The binder covers a surface of the target, a phage ABA sandwich domain-containing protein from Bacillus, where a helix runs beside an exposed β-strand edge. Hydrophobic side chains lie between the two, with charged ones around the rim.

Target sequence: MGFDWIKITNAEKDQLIAHKILLFDCFNTEEGSQWYQSHYNMGHWHYSSDIKSAIDLINRLSSKNIITEIKVIKTNSFLCRMFHKTLNKKTNFHESHSLPMAICVATLTYFETEITNKKRA

Starting minibinder, 94 residues: NEEIELPLPNKKSLDTFEDLLEFFFENSEPDEDAPPLSEGDDLTMKIDGNKATFTVSKEIVREAKKESGGDIDDPVALLLRVFDVFHRRFRRRQ

Folding the sequences together gives this model.
Amino acid sequence: MGFDWIKITNAEKDQLIAHKILLFDCFNTEEGSQWYQSHYNMGHWHYSSDIKSAIDLINRLSSKNIITEIKVIKTNSFLCRMFHKTLNKKTNFHESHSLPMAICVATLTYFETEITNKKRA
Amino acid sequence: NEEIELPLPNKKSLDTFEDLLEFFFENSEPDEDAPPLSEGDDLTMKIDGNKATFTVSKEIVREAKKESGGDIDDPVALLLRVFDVFHRRFRRRQ
């Protein structure tokens, strides 16, 4: 059993992906937004809810030699896993009723150690 | 099963791929008269570097080509037809 991503919000998942996985510079303003003013001045990420954003994530992971595999079972049943081309690192399939969410959770699971600072076995 | 490869060498091809997926997931309605999906008729895709590979049953591909009147050489055009056949076979009992 890995970390339970259901316990954090969609915005928190999106922030973790942008900040801890993609290594974008992020900060919050006093208004509570995720805006910042460096070379990447958007701050709103929607990986867990927007298919175009989720595909951008997949393409960025591909540059890290991570392959995304998706199965569509039926209208609201999507399975996603991620594995490395050459290293022995892979996730199990993670099911969601939403394709962007399935991609997002698989990504978070693949990088769980880096996000939680857990010692690898 | 049959594999359909969509090359993704640049931003234009990535935009096309994103549009295909948006179409697939946002505009689908079941067809009450279409045969239902069989066990093992999953649609699988792998995204690896500069390509997306779609795996689907040969029966669905054959039906897509038959409905279009023959050969489809363009993988985007073929995928659009495959998605249409696949989605019409989604039968919801709600």
């Amino acid at each position: 059993m890995g970390f339970d991503w259901i316990k954090i919000t969609n915005a928190e998942k999106d922030q973790l992906i942008a900040h801890k996985i993609l290594l974008f510079d992020c900060f919050n303003t006093e208004e509570g937004s995720q805006w910042y003013q460096s070379h990447y001045n958007m701050g709103h990420w929607h990986y867990s809810s927007d298919i175009k954003s989720a595909i951008d994530l997949i393409n960025r992971l591909s540059s890290k030699n991570i392959i995304t595999e998706i199965k569509v079972i039926k209208t609201n049943s999507f399975l996603c896993r991620m594995f490395h081309k050459t290293l022995n690192k892979k996730t199990n399939f993670h099911e969601s009723h939403s394709l962007p969410m399935a991609i997002c959770v698989a990504t978070l699971t693949y990088f769980e150690t880096e996000i939680t600072n857990k010692k690898r076995a | 099963n049959e594999e359909i490869e969509l090359p993704l060498p640049n931003k234009k091809s990535l935009d096309t791929f994103e549009d295909l997926l948006e179409f697939f997931f946002e505009n689908s309605e079941p067809d009450e008269d279409a045969p239902p999906l069989s066990e093992g008729d999953d649609l699988t895709m792998k995204i690896d570097g500069n390509k997306a590979t779609f795996t689907v049953s040969k029966e669905i591909v054959r039906e897509a080509k038959k409905e279009s009147g023959g050969d489809i050489d363009d993988p985007v055009a073929l995928l659009l037809r495959v998605f249409d056949v696949f989605h019409r076979r989604f039968r919801r009992r709600q």

The binder's first helix lies against target Ile51, Lys52, Ile55 and Asn59. Its second strand pairs with the target's through backbone hydrogen bonds to Thr68, Ile70 and Val72. All structures and outcomes here are computed, and none is measured.

## Design 1: D42R

Binder Asp42, in the loop before the second strand, only grazes target Lys71, Val72 and Ile73. With D42R, the binder's predicted hold on the target tightens. Arg42 rests against target Ile73, binder Leu37 gains a backbone hydrogen bond to that residue, and binder Leu43 meets target Val72. Arginine's long aliphatic stem probably suits the isoleucine better than a short carboxylate does. This becomes the parent sequence.

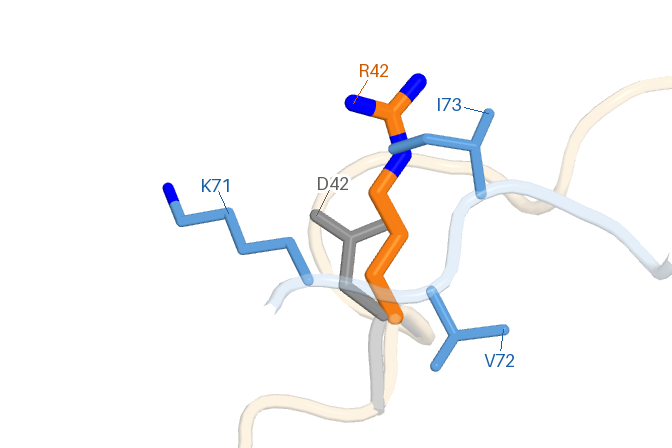
D42R beside target Lys71, Val72 and Ile73, with the old side chain gray, the new one orange and target residues blue. Each close-up shows one of several predicted models, with close polar atoms joined by dashes; the text goes by what most predictions agree on, which may be fewer bonds.

## Design 2: L37M/K46Y

Binder Leu37 both hydrogen-bonds and packs with target Ile73, while strand residue Lys46 lies against target Glu69. The L37M/K46Y variant is predicted to bind more weakly than the parent sequence. Tyr46 hydrogen-bonds to Glu69, and Met37 touches target Val72 and Ile73 but lacks the backbone bond. That missing bond may matter, though either change could be responsible.

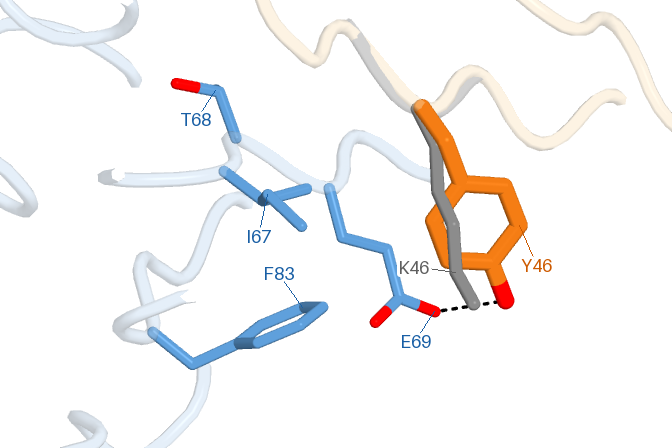
K46Y near target Ile67, Thr68, Glu69 and Phe83.

## Design 3: E26D

Binder Glu26, in the first helix, leans on target Ile51. The predicted outcome for E26D is no change in affinity. The shorter Asp26 hardly reaches Ile51, suggesting that this contact contributes little. The parent sequence stays.

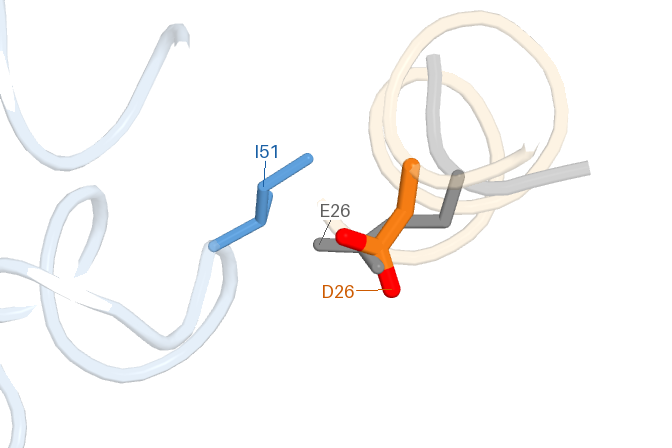
E26D beside target Ile51.

## Design 4: S28Q/N50E

Binder loop residues Ser28 and Asn50 have no lasting contact with the target. The takeaway for S28Q/N50E is that predicted binding improves. Neither new side chain makes steady contact, although binder Lys46 now meets target Ile67 and binder Phe90 meets target Val72. The effect may be indirect, through loop shape. Both changes join the parent sequence.

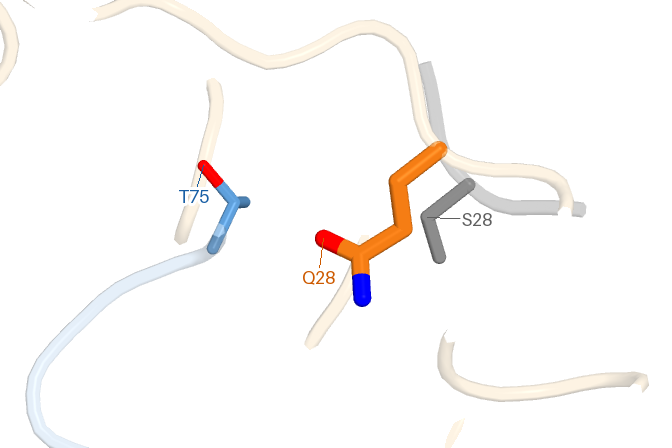
S28Q near target Thr75.

## Design 5: L37M/R42E

Binder Leu37 and Arg42 both sit against target Ile73. With L37M/R42E, the modelled hold loosens. Glu42 forms a salt bridge with target Lys71, but Met37 loses the backbone bond and only brushes Ile73. An exposed ion pair seems to be poor compensation for the lost packing and hydrogen bond.

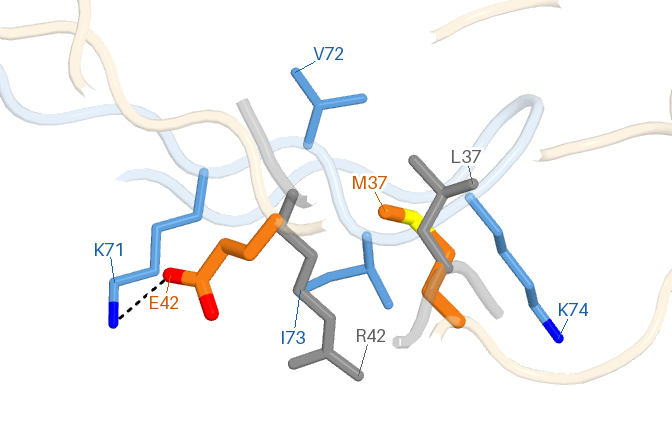
R42E and L37M beside target Lys71, Val72, Ile73 and Lys74.

## Design 6: E18L/R42D

Binder Glu18, in the first helix, contacts target Lys52 and Ile55, and Arg42 contacts target Ile73. The E18L/R42D variant is a much weaker predicted binder than the parent sequence. Leu18 keeps only Ile55, and Asp42 lies against target Lys71. The Leu37 and Leu43 contacts gained in design 1 vanish, so the return to aspartate probably accounts for part of the loss.

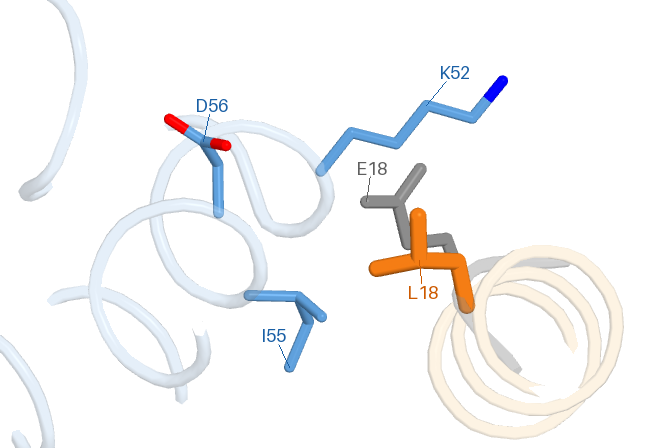
E18L near target Lys52, Ile55 and Asp56.

## Design 7: A34N/P36Y

In the binder's long loop, Ala34 makes a backbone hydrogen bond with target Lys74, and Pro36 skims target Ile73 and Lys74. A34N/P36Y brings a large predicted loss of affinity. Asn34 loses steady contact, Tyr36 lies on Lys74, and binder Pro35 gains a backbone bond to target Thr75. The loop appears to rearrange, perhaps for lack of proline's rigidity, and binder Leu43 no longer packs against target Val72.

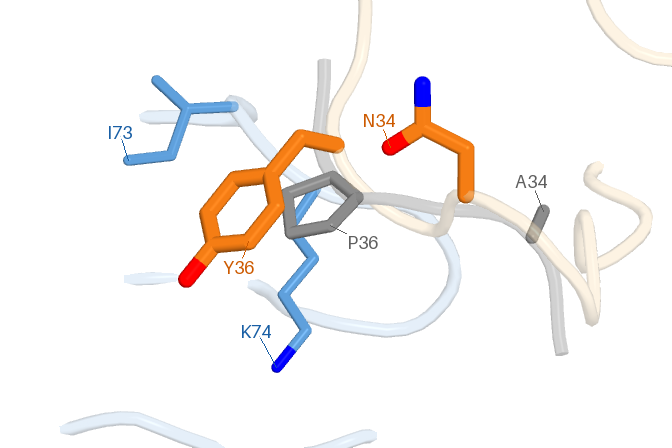
P36Y and A34N beside target Ile73 and Lys74.

## Design 8: E32Q/L37M

Binder Glu32, in the same loop, has a backbone hydrogen bond with target Lys74, and Leu37 holds target Ile73. For E32Q/L37M, predicted binding deteriorates sharply. Gln32 scarcely touches Lys74, while Met37 keeps its backbone bond but loses the packing. All three designs with Met37 fare worse, which casts suspicion on it, though none tests it alone.

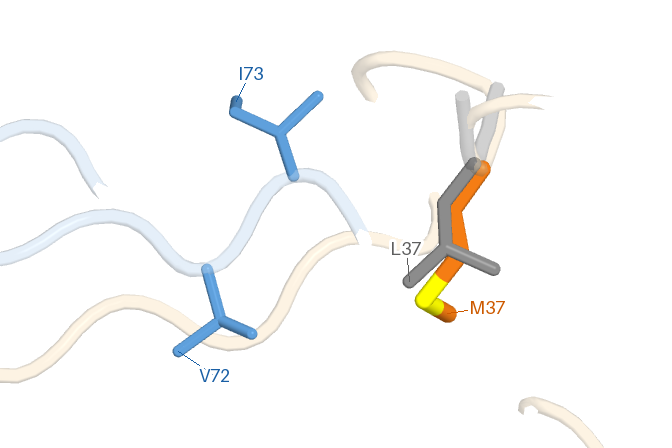
L37M beside target Val72 and Ile73.

## Design 9: L14H/L43S

Binder Leu14, in the first helix, rests on target Asn59, and strand residue Leu43 both bonds and packs with target Val72. With L14H/L43S, the predicted hold loosens greatly. His14 hardly meets Asn59, and Ser43 retains only the backbone bond. Both changes replace a hydrophobic side chain with a polar one, so lost packing is the likely cause.

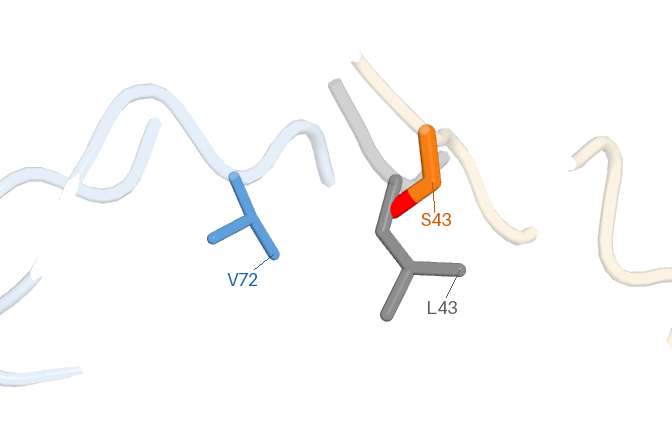
L43S beside target Val72.

## Design 10: R42H/K46R

Binder Arg42 covers target Ile73, and Lys46 lies along target Ile67 and Phe83. The R42H/K46R variant is no different from the parent sequence in predicted binding. His42 and Arg46 preserve these contacts. Arg46 adds a salt bridge with target Glu69 but also approaches the like-charged target Arg81, and the two effects may cancel. Neither change is kept.

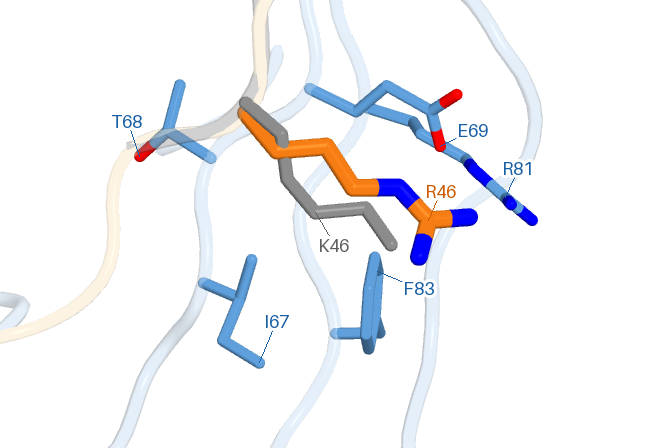
K46R among target Ile67, Thr68, Glu69, Arg81 and Phe83.

## Design 11: E18R/E22K

Binder Glu18 touches target Lys52 and Ile55, and Glu22, a helical turn later, touches target Ile51 and Lys52. The predicted outcome for E18R/E22K is unchanged affinity. Arg18 and Lys22 keep the same partners despite the reversed charges, so these positions probably contribute mostly through their aliphatic stems. The parent sequence stays.

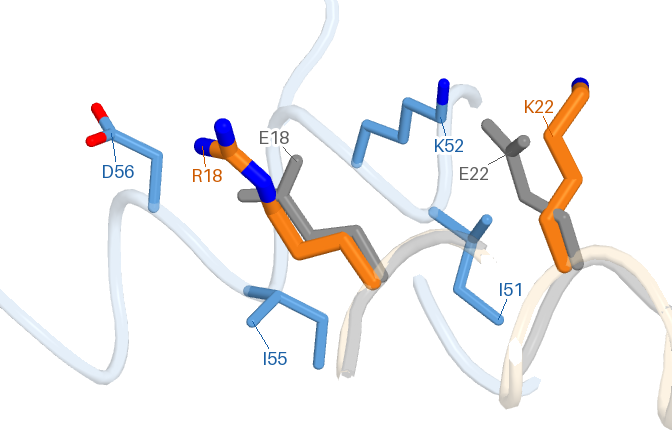
E18R and E22K near target Ile51, Lys52, Ile55 and Asp56.

## Design 12: E26K/F86Y

In the parent sequence, neither Glu26 in the first helix nor Phe86 in the third steadily contacts the target. The takeaway for E26K/F86Y is that computed binding improves. Lys26 and Tyr86 make no steady contact either, though binder Pro30 now settles against target Asn76. The contacts do not explain the gain or assign it to either change. Both enter the parent sequence.

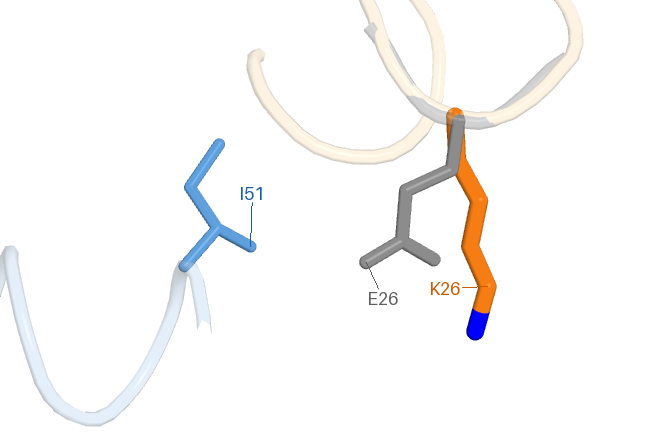
E26K near target Ile51.

## Design 13: L37Q/M45L

Binder Leu37 pairs with target Ile73 and strand residue Met45 with target Ile70, each through backbone and side chain. With L37Q/M45L, the modelled hold becomes far looser. Leu45 keeps both interactions, whereas Gln37 loses the bond and only grazes Ile73. The polar glutamine is therefore the likelier culprit.

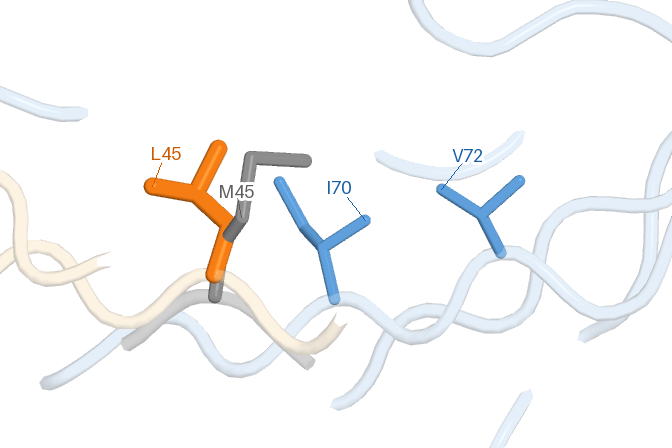
M45L beside target Ile70 and Val72.

## Design 14: L21M/H87L

Binder Leu21, in the first helix, sits against target Ile51 and Ile55, while His87 in the third has no steady contact. The L21M/H87L variant is expected to bind about as well as the parent sequence. Met21 retains Ile55 alone, and Leu87 stays out of contact. New contacts from binder Gln28 to target Asn76 and Phe78 may offset the loss. The changes are dropped.

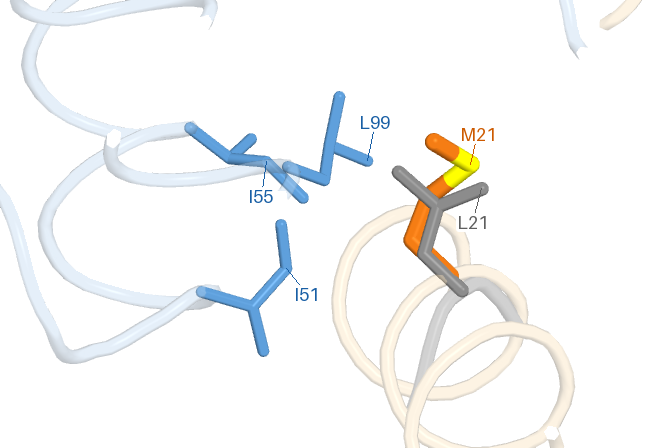
L21M near target Ile51, Ile55 and Leu99.

## Design 15: P9N

Binder Pro9 lies in a loop away from the target. P9N gives no predicted change in affinity. Asn9 is also out of reach. The salt bridge from binder Asp19 to target Lys52 disappears, hinting that it is dispensable. The parent sequence stays.

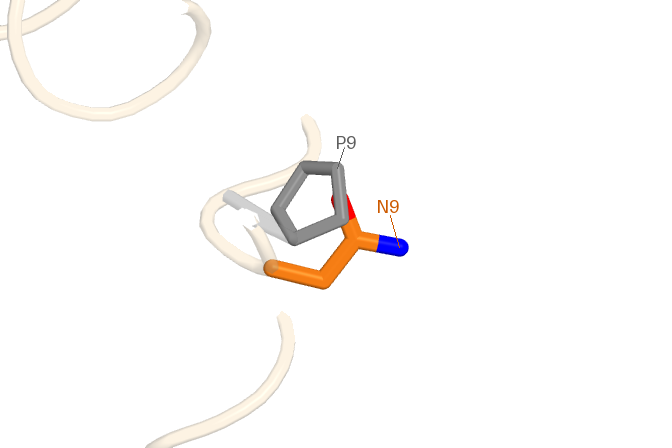
P9N, with no target residue close enough to draw.

## Design 16: L37P

Binder Leu37 again starts with its backbone bond and packing against target Ile73. For L37P, predicted binding deteriorates severely. Pro37 touches target Ile73 and Lys74, but the backbone bond is gone, as is the one from binder Ala34 to Lys74. Proline has no amide hydrogen to donate and restricts the backbone, which likely disrupts the loop's fit.

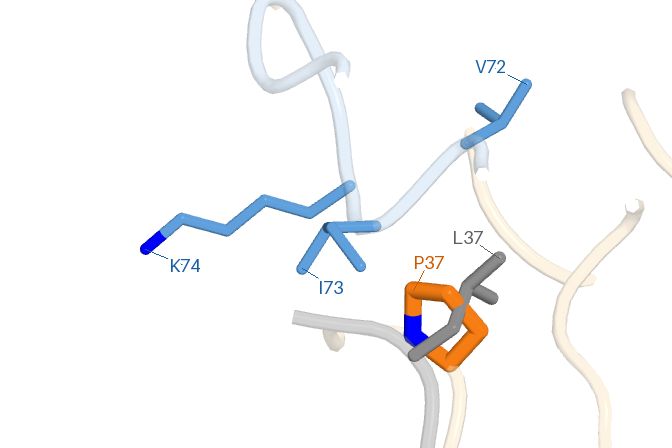
L37P beside target Val72, Ile73 and Lys74.

## Design 17: L43E/K46I

On the binder's second strand, Leu43 bonds and packs with target Val72, and Lys46 touches target Ile67. With L43E/K46I, the predicted hold is far weaker. The binder cannot be placed reliably, so its new contacts are unknown. A carboxylate would be costly to bury against Val72, but Ile46 may share the blame.

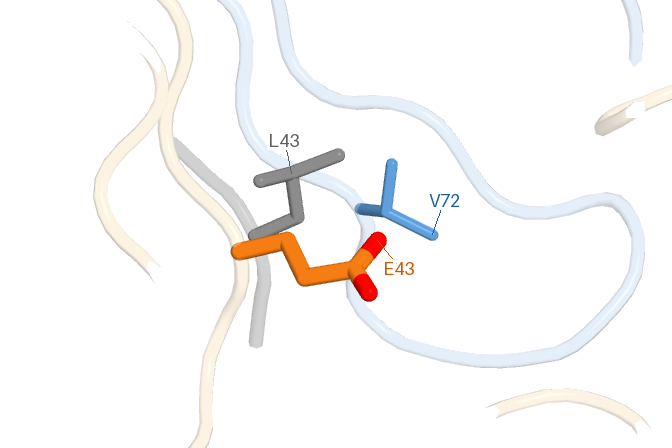
L43E near target Val72.

## Design 18: L14A/F17W

In the binder's first helix, Leu14 meets target Asn59 and Phe17 meets target Ile55. The L14A/F17W variant is predicted to bind much more weakly than the parent sequence. Ala14 loses its contact, Trp17 stays on Ile55, and binder Phe25 parts from target Val72. A smaller residue beside a bulkier one may shift the helix.

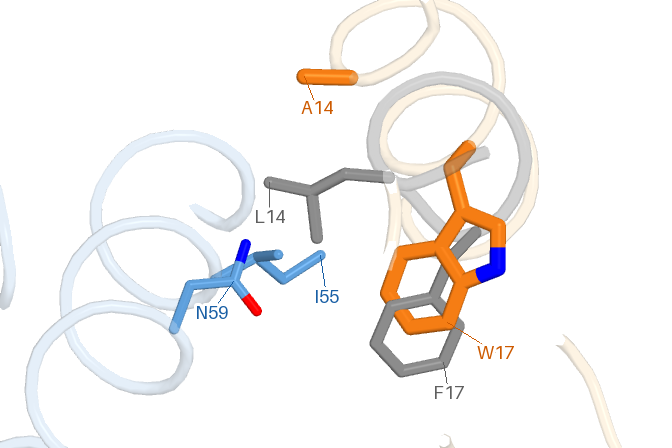
F17W and L14A beside target Ile55 and Asn59.

## Design 19: L43V/T44R

Binder Leu43 holds target Val72, and its strand neighbor Thr44 touches target Glu69 and Lys71. The predicted outcome for L43V/T44R is a large loss of affinity. Val43 keeps both interactions with Val72, while Arg44 contacts only Lys71. Valine may fill the space less well, or arginine may be repelled by the lysine, but the contacts do not settle it.

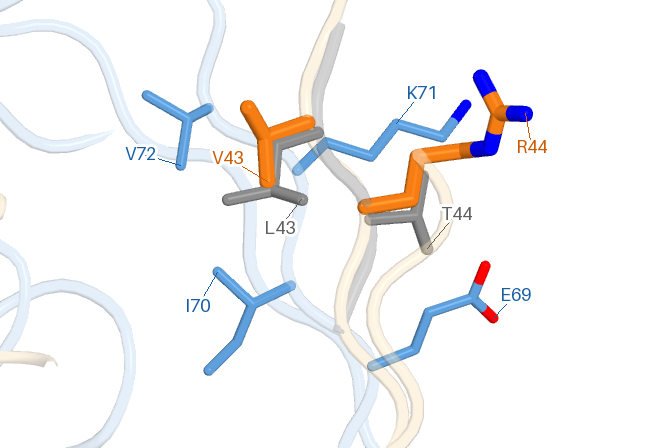
L43V and T44R along target Glu69, Ile70, Lys71 and Val72.

## What the target wants

The best design is design 12, carrying E26K/S28Q/D42R/N50E/F86Y. Its interface is confidently modelled, and its predicted binding is far better than at the start.

Final sequence: NEEIELPLPNKKSLDTFEDLLEFFFKNQEPDEDAPPLSEGDRLTMKIDGEKATFTVSKEIVREAKKESGGDIDDPVALLLRVFDVYHRRFRRRQ

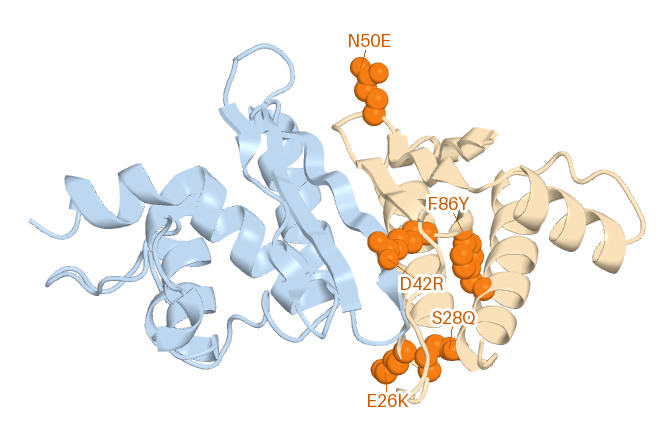
The final complex, with the target pale blue, the binder pale orange and the side chains that differ from the start as orange spheres.

The predictions favor a strand that pairs with target Thr68, Ile70 and Val72, using hydrophobic side chains at binder positions 47, 45 and 43. They also favor a loop that holds target Ile73 and Lys74, with Leu37 supplying both packing and a backbone bond. Position 42 suits arginine, and apparently histidine, better than an acid.

On the binder's first helix, Leu14, Phe17 and Leu21 cover target Asn59, Ile55 and Ile51, while Phe25 reaches target Val72, Phe78 and Leu99. Positions 18 and 22 appear to accept long side chains of either charge.

The predictions argue against proline at 37, against disturbing binder Glu32, Ala34 and Pro36, and against trading packing for exposed salt bridges. Every design that replaces Leu14, Leu37 or Leu43 has weaker predicted binding, so all three are best kept, although only Leu37 is tested alone.